A histidine on a loop of the target, a LytTR family transcriptional regulator from Bacillota, is the landmark of this site: in the starting complex, both helices of a 64-residue minibinder met around it. Nearby lie a target strand bearing prolines and a target helix that mixes isoleucines with arginines. All the structures and changes in binding described here were computed, and none was measured.

Target sequence: MKLQLLEKKDLVEPEIDIRYSSMTQPLNRIVQYIRQQEYLIQGIFEKKLYQIPLNEVLYFETVDKKTFMYTQHKIFECKKTLSAIEQDLIRSNVVRISKTALLNISCLVCVKPYPNHRLLAELNNEENLIVSRKYIPILRDTIRSGYYE

Starting binder: GIEMPPDLFWDLLINSDEFFNYIFENGMSFRPGPGNNPVVDPPPPADPEEAERRFREFLRRLLQ

At the start, the binder's first helix lay against the target helix through D7, W10 and I14, while the backbones of its L13 and I14 hydrogen bonded to that histidine, H117. The second helix gathered F20, I23 and F24 around target P113. A binder strand, including S29 to P32, ran alongside target C110 to K112, and binder N36 reached the backbone at the end of the target helix.

The first mutant carried M28->W, and predicted binding improved. Position 28 sits in a binder loop, where methionine and tryptophan alike only grazed target K112 and P113, so the contacts do not explain the gain. W28 was carried forward.

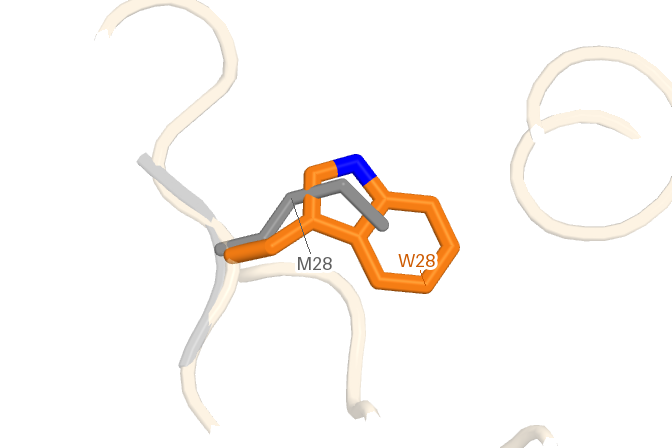
M28->W is shown with the old side chain in gray and the new one in orange; target residues are blue in the close-ups, but none is near enough to be drawn here. Only one of the repeated predictions is pictured each time, with dashes for its possible hydrogen bonds; the description keeps to bonds found in a majority of the models.

Pairing I14->T with S29->M reduced predicted binding sharply. Binder I14 had rested against target I136, P137 and R140, and S29, in the first strand, against target K112. The mutant could not be placed on the target with confidence. Threonine offers less nonpolar surface and suits helices less well, while methionine needs more room than serine, so either could have been responsible. Neither was kept.

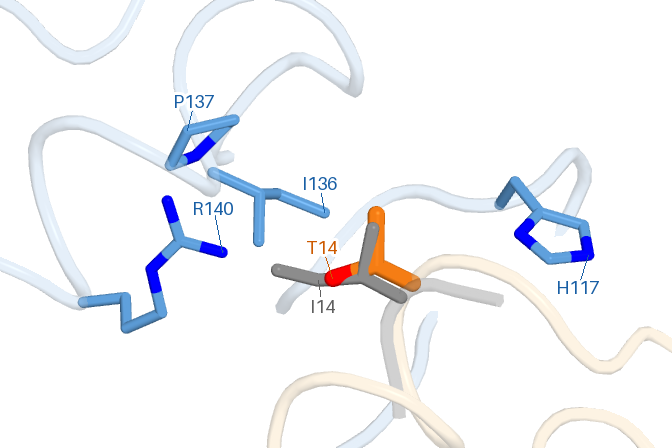
I14->T is shown with target H117, I136, P137 and R140.

W10->Y together with N36->T was predicted to be very damaging. In the best design so far, W10 lay against target R140, I143 and R144, and N36, in the second strand, hydrogen bonded to the backbone of target I143, R144 and G146. No reliable complex emerged for the mutant, and it was dropped. A smaller ring may have covered the helix poorly, or threonine may have lacked the reach of the amide, but the two effects were not separated.

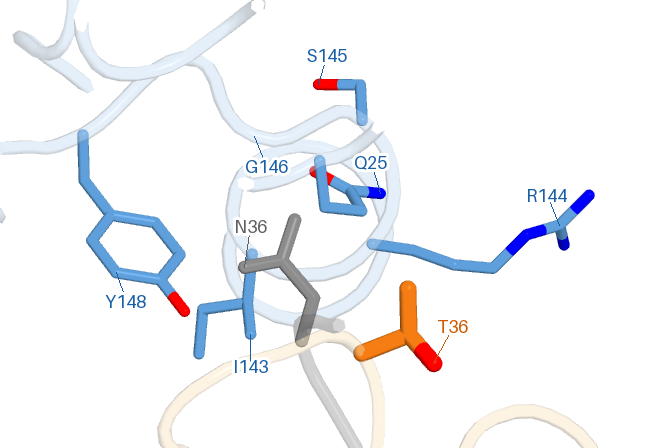
N36->T is shown with target residues including I143, R144, G146 and Y148.

With D7->N, in the first helix, predicted binding was reduced. The aspartate had formed a salt bridge with target R144, and asparagine made a hydrogen bond there instead. Because the two side chains are nearly the same shape, the comparison suggests that the negative charge itself was useful. D7 stayed.

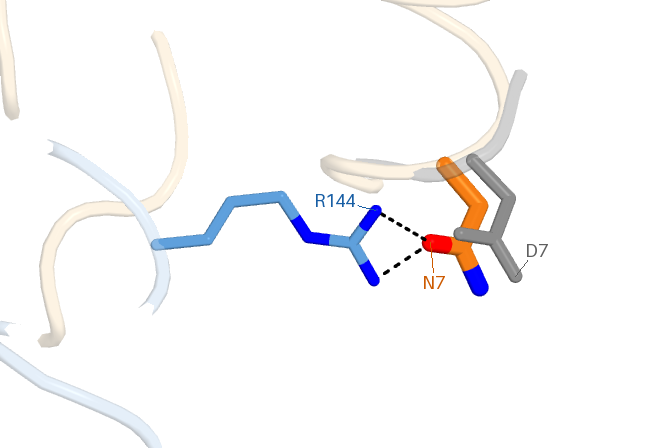
D7->N is shown with target R144.

F30->I brought a large reduction in predicted binding. Binder F30 had paired its backbone with that of target V111 and leaned on V111 and L119, whereas the mutant had no dependable binding position. Isoleucine is normally comfortable in a strand and has the same backbone groups, so the likelier problem was losing the reach and flat face of the ring. The phenylalanine was retained.

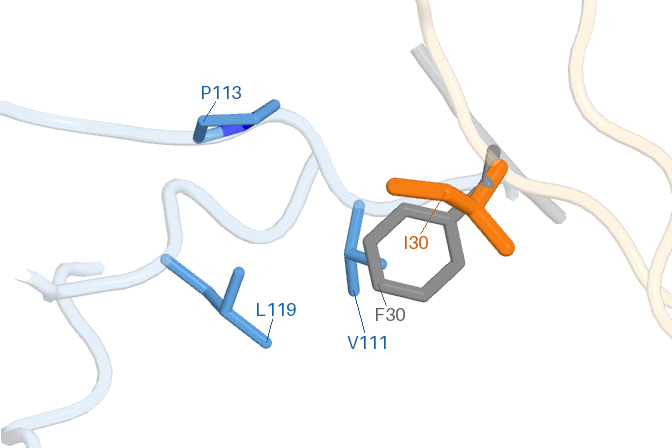
F30->I is shown with target V111, P113 and L119.

The combination of F24->V and R31->F was predicted to be strongly damaging. Binder F24 had covered target P113, Y114 and P115, and binder R31 had lain against target C110. With both changed, the placement of the binder became uncertain, leaving no new contacts to interpret. This mutant could not show which mutation cost more, and both were discarded.

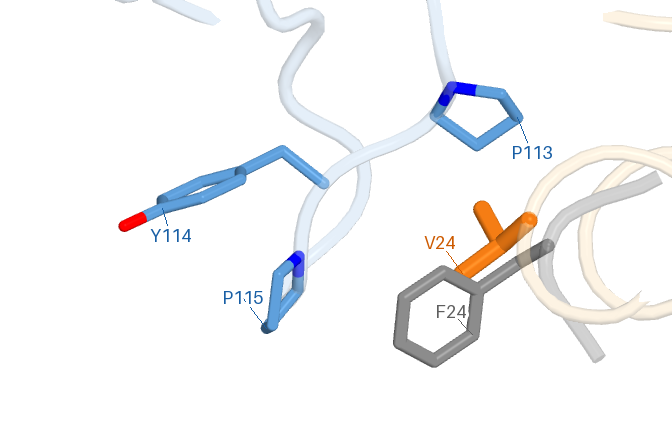
F24->V is shown with target P113, Y114 and P115, with the mutant laid onto the earlier design's pose.

After I14->F, predicted binding was greatly reduced. The isoleucine had fitted against target I136, P137 and R140, and with phenylalanine no convincing arrangement of the two chains was found. Both residues are hydrophobic, which points to shape: a broad, rigid ring may not fit where these helices meet. The mutation was not kept.

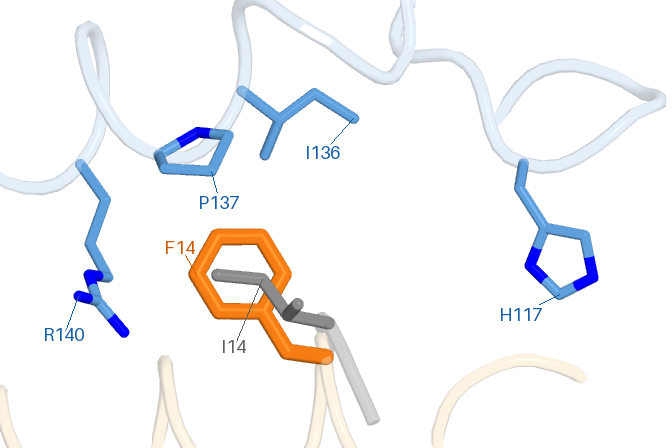
I14->F is shown with target H117, I136, P137 and R140.

A mutant with I23->V and G35->T showed reduced predicted binding. Binder I23 had pressed on target P113, but valine only brushed H117. In a binder loop, G35 had made no lasting contact, and threonine came just within reach of target N116 and R118. The binder also shifted, and its F30 lost contact with target L119. Either the shorter side chain at 23 or the loss of a flexible glycine could have caused the move, and neither was carried forward.

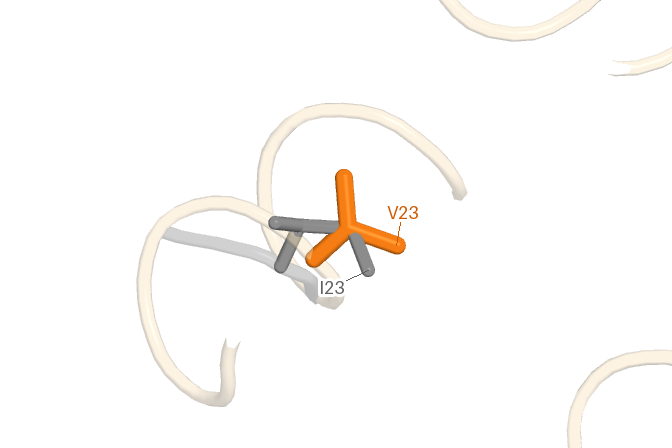
I23->V is shown with the old binder laid onto the new pose and no target residue near enough to be drawn.

I23->K was predicted to be severely damaging. Where isoleucine had met target P113, the lysine mutant gave no trustworthy complex. A proline ring offers nonpolar surface and nothing to compensate a charge, which probably made lysine a poor neighbour. The best design so far still differed from the start only by W28.

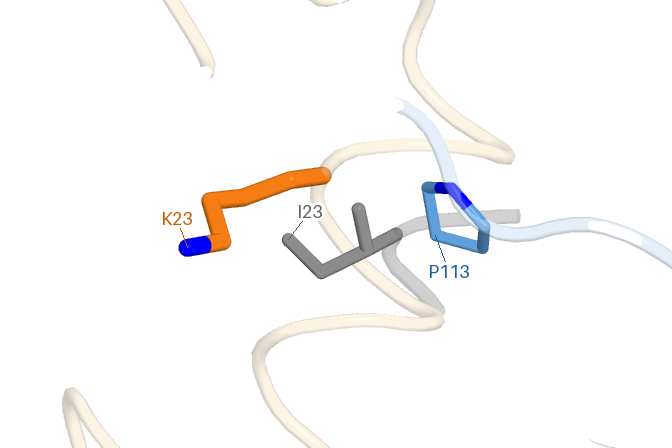
I23->K is shown with target P113, with the mutant laid onto the earlier design's pose.

P6->F improved predicted binding by a large margin. The proline, early in the first helix, had hardly reached target R144, but phenylalanine lay against R140, I143 and R144. Binder W10 also gained contact with target I136, although binder F30 lost target L119. Arginine has a nonpolar stem and a flat charged head, both good partners for an aromatic ring, so better coverage of this helix plausibly explains the gain. F6 joined W28 in the best design so far.

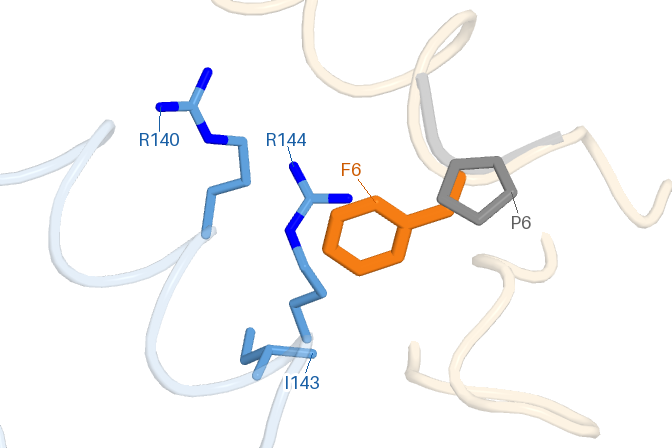
P6->F is shown with target R140, I143 and R144.

F24->V, now made alone, reduced predicted binding. Valine still touched target P113, Y114 and P115, and binder F30 picked up a contact with P113. Touching the same residues need not mean covering them equally well, and a small branched side chain probably could not replace a ring lying over prolines. F24 remained.

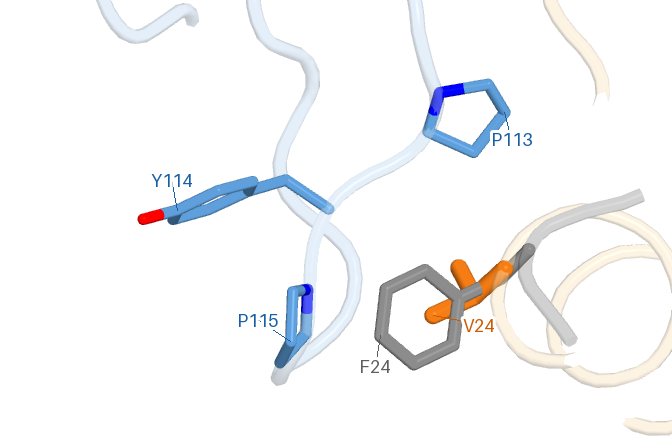
F24->V is shown with target P113, Y114 and P115.

D17->N plus F24->I was predicted to be damaging. Binder D17, in the second helix, was by now only in glancing contact with target H117 and R133, and asparagine grazed just H117. Isoleucine at 24 retained target P113, Y114 and P115, as valine had. The result fits a preference for a ring at 24, although the lost charge at 17 may have contributed. Both mutations were set aside.

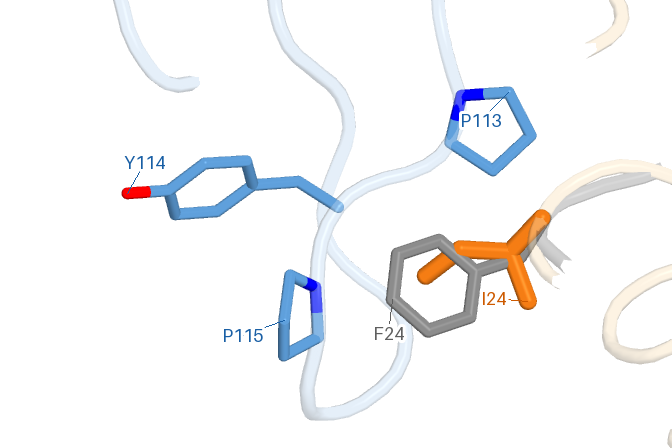
F24->I is shown with target P113, Y114 and P115.

I14->E left predicted binding essentially unchanged. Glutamate kept the contacts with target I136 and R140, gave up P137 and formed a salt bridge with R140. Its slim, flexible stem may fit where the phenylalanine ring did not, with the charge pair making up for lost packing. The mutation was not adopted on this result.

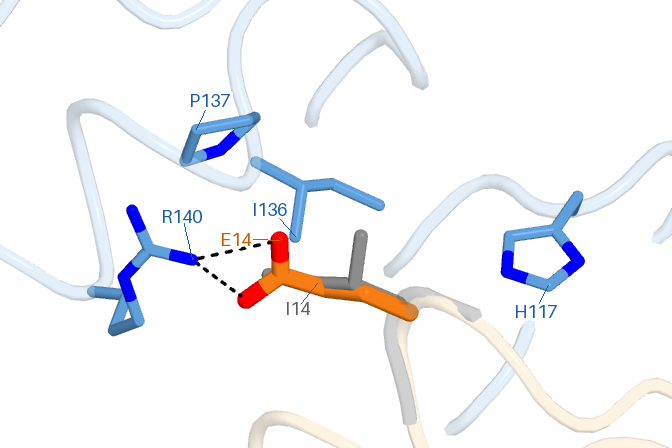
I14->E is shown with target H117, I136, P137 and R140.

When I14->E was combined with I23->L, predicted binding improved. E14 again formed its salt bridge with target R140, and leucine sat against target P113 as isoleucine had. Elsewhere, binder P32 and N36 settled against target I143, while binder F6 lost that contact. Since E14 alone had been neutral, the gain presumably came from L23 or from the pair acting together; leucine was not tested by itself. Both mutations entered the best design so far.

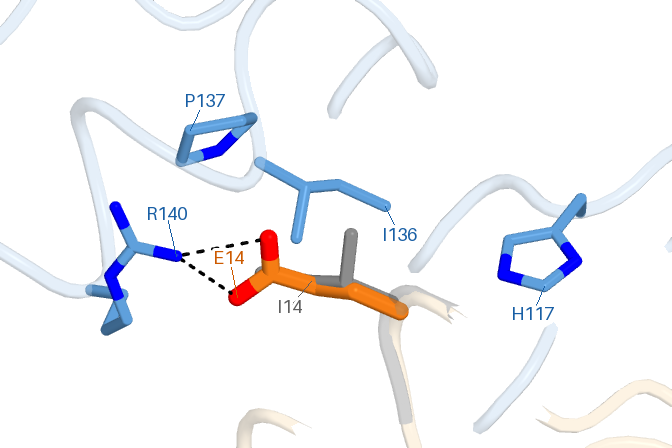
I14->E, in the mutant that also carried I23->L, is shown with target H117, I136, P137 and R140.

Making F6->V and R31->L together reduced predicted binding steeply. Valine kept target R144 but no longer reached R140, while leucine preserved the contact with target C110. Binder W10 lost target I136, and binder N36 lost both its packing and its backbone hydrogen bond with target I143. These losses along the target helix cast suspicion on position 6, without clearing R31->L. Neither mutation was retained.

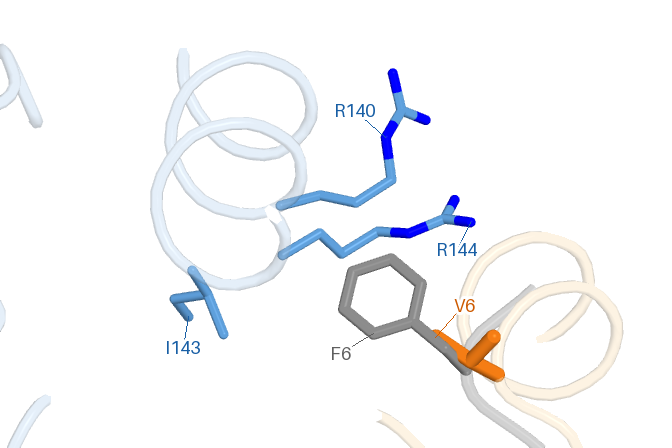
F6->V is shown with target R140, I143 and R144.

The single mutation F6->L was predicted to be highly damaging. Like valine, leucine touched target R144 but not R140, and binder N36 stopped packing against target I143. Proline, valine and leucine had all failed to reach R140, suggesting that this position needed the size or aromatic face of phenylalanine as well as its hydrophobicity. F6 was kept.

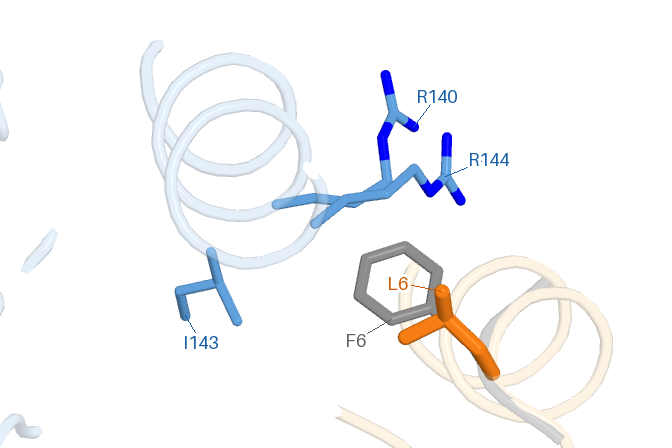
F6->L is shown with target R140, I143 and R144.

For L13->F, in the first helix, predicted binding was reduced. Phenylalanine preserved the backbone hydrogen bond to target H117 and the contact with L119, and added P113. Binder F30 regained target L119, but binder W10 lost target I143. The larger ring may have bought its new contacts at the expense of the fit along the target helix, and leucine stayed.

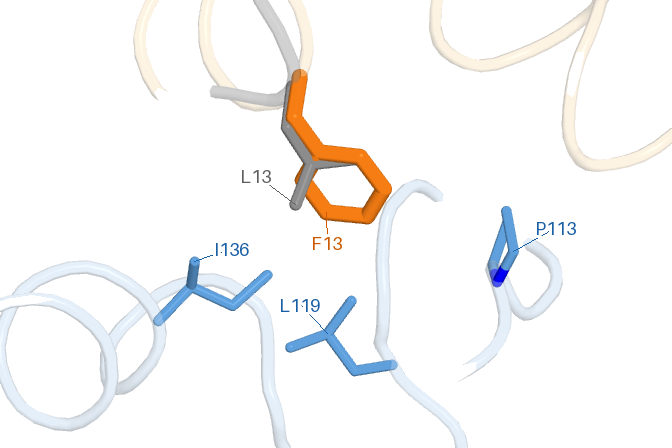
L13->F is shown with target P113, L119 and I136.

The best design overall carried P6->F, I14->E, I23->L and M28->W. Its predicted binding was greatly improved over the start, and its interface was modelled with confidence.

Final binder: GIEMPFDLFWDLLENSDEFFNYLFENGWSFRPGPGNNPVVDPPPPADPEEAERRFREFLRRLLQ

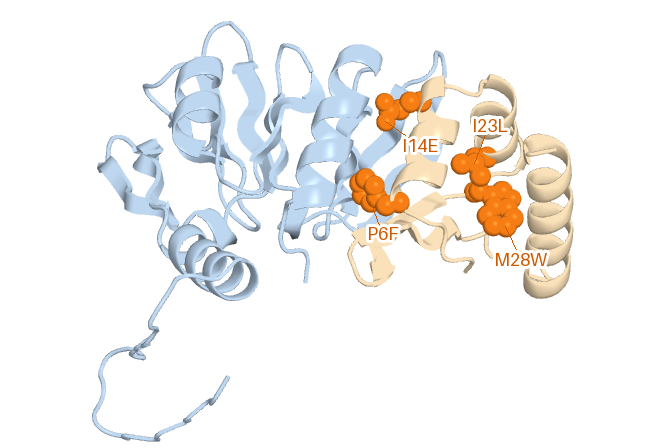
The whole final complex is shown with the target in pale blue, the binder in pale orange and the side chains that differ from the start as orange spheres.

Against the target helix, the predictions favor aromatic rings accompanied by acidic residues. That means binder F6 across target R140 and R144, binder W10 against target I136, R140 and I143, and a negative charge at binder position 7 for target R144. Position 14 can take isoleucine or glutamate, the latter pairing with target R140. Around target P113 and L119, the favored binder surface is nonpolar, with leucine at 13, leucine at 23 alongside E14, and phenylalanine at 24, next to F20, which was never varied.

The predictions also favor phenylalanine at binder position 30, where the strand pairs with target V111, and tryptophan at 28, for reasons the contacts leave open. Binder W10, S29, R31 and N36 were changed only in double mutants, so the case for keeping each is less direct. The changes to avoid, as modelled, are swapping the rings at 6, 24 or 30 for smaller aliphatic side chains, neutralizing D7, putting lysine at 23, and enlarging 13 or 14 to phenylalanine.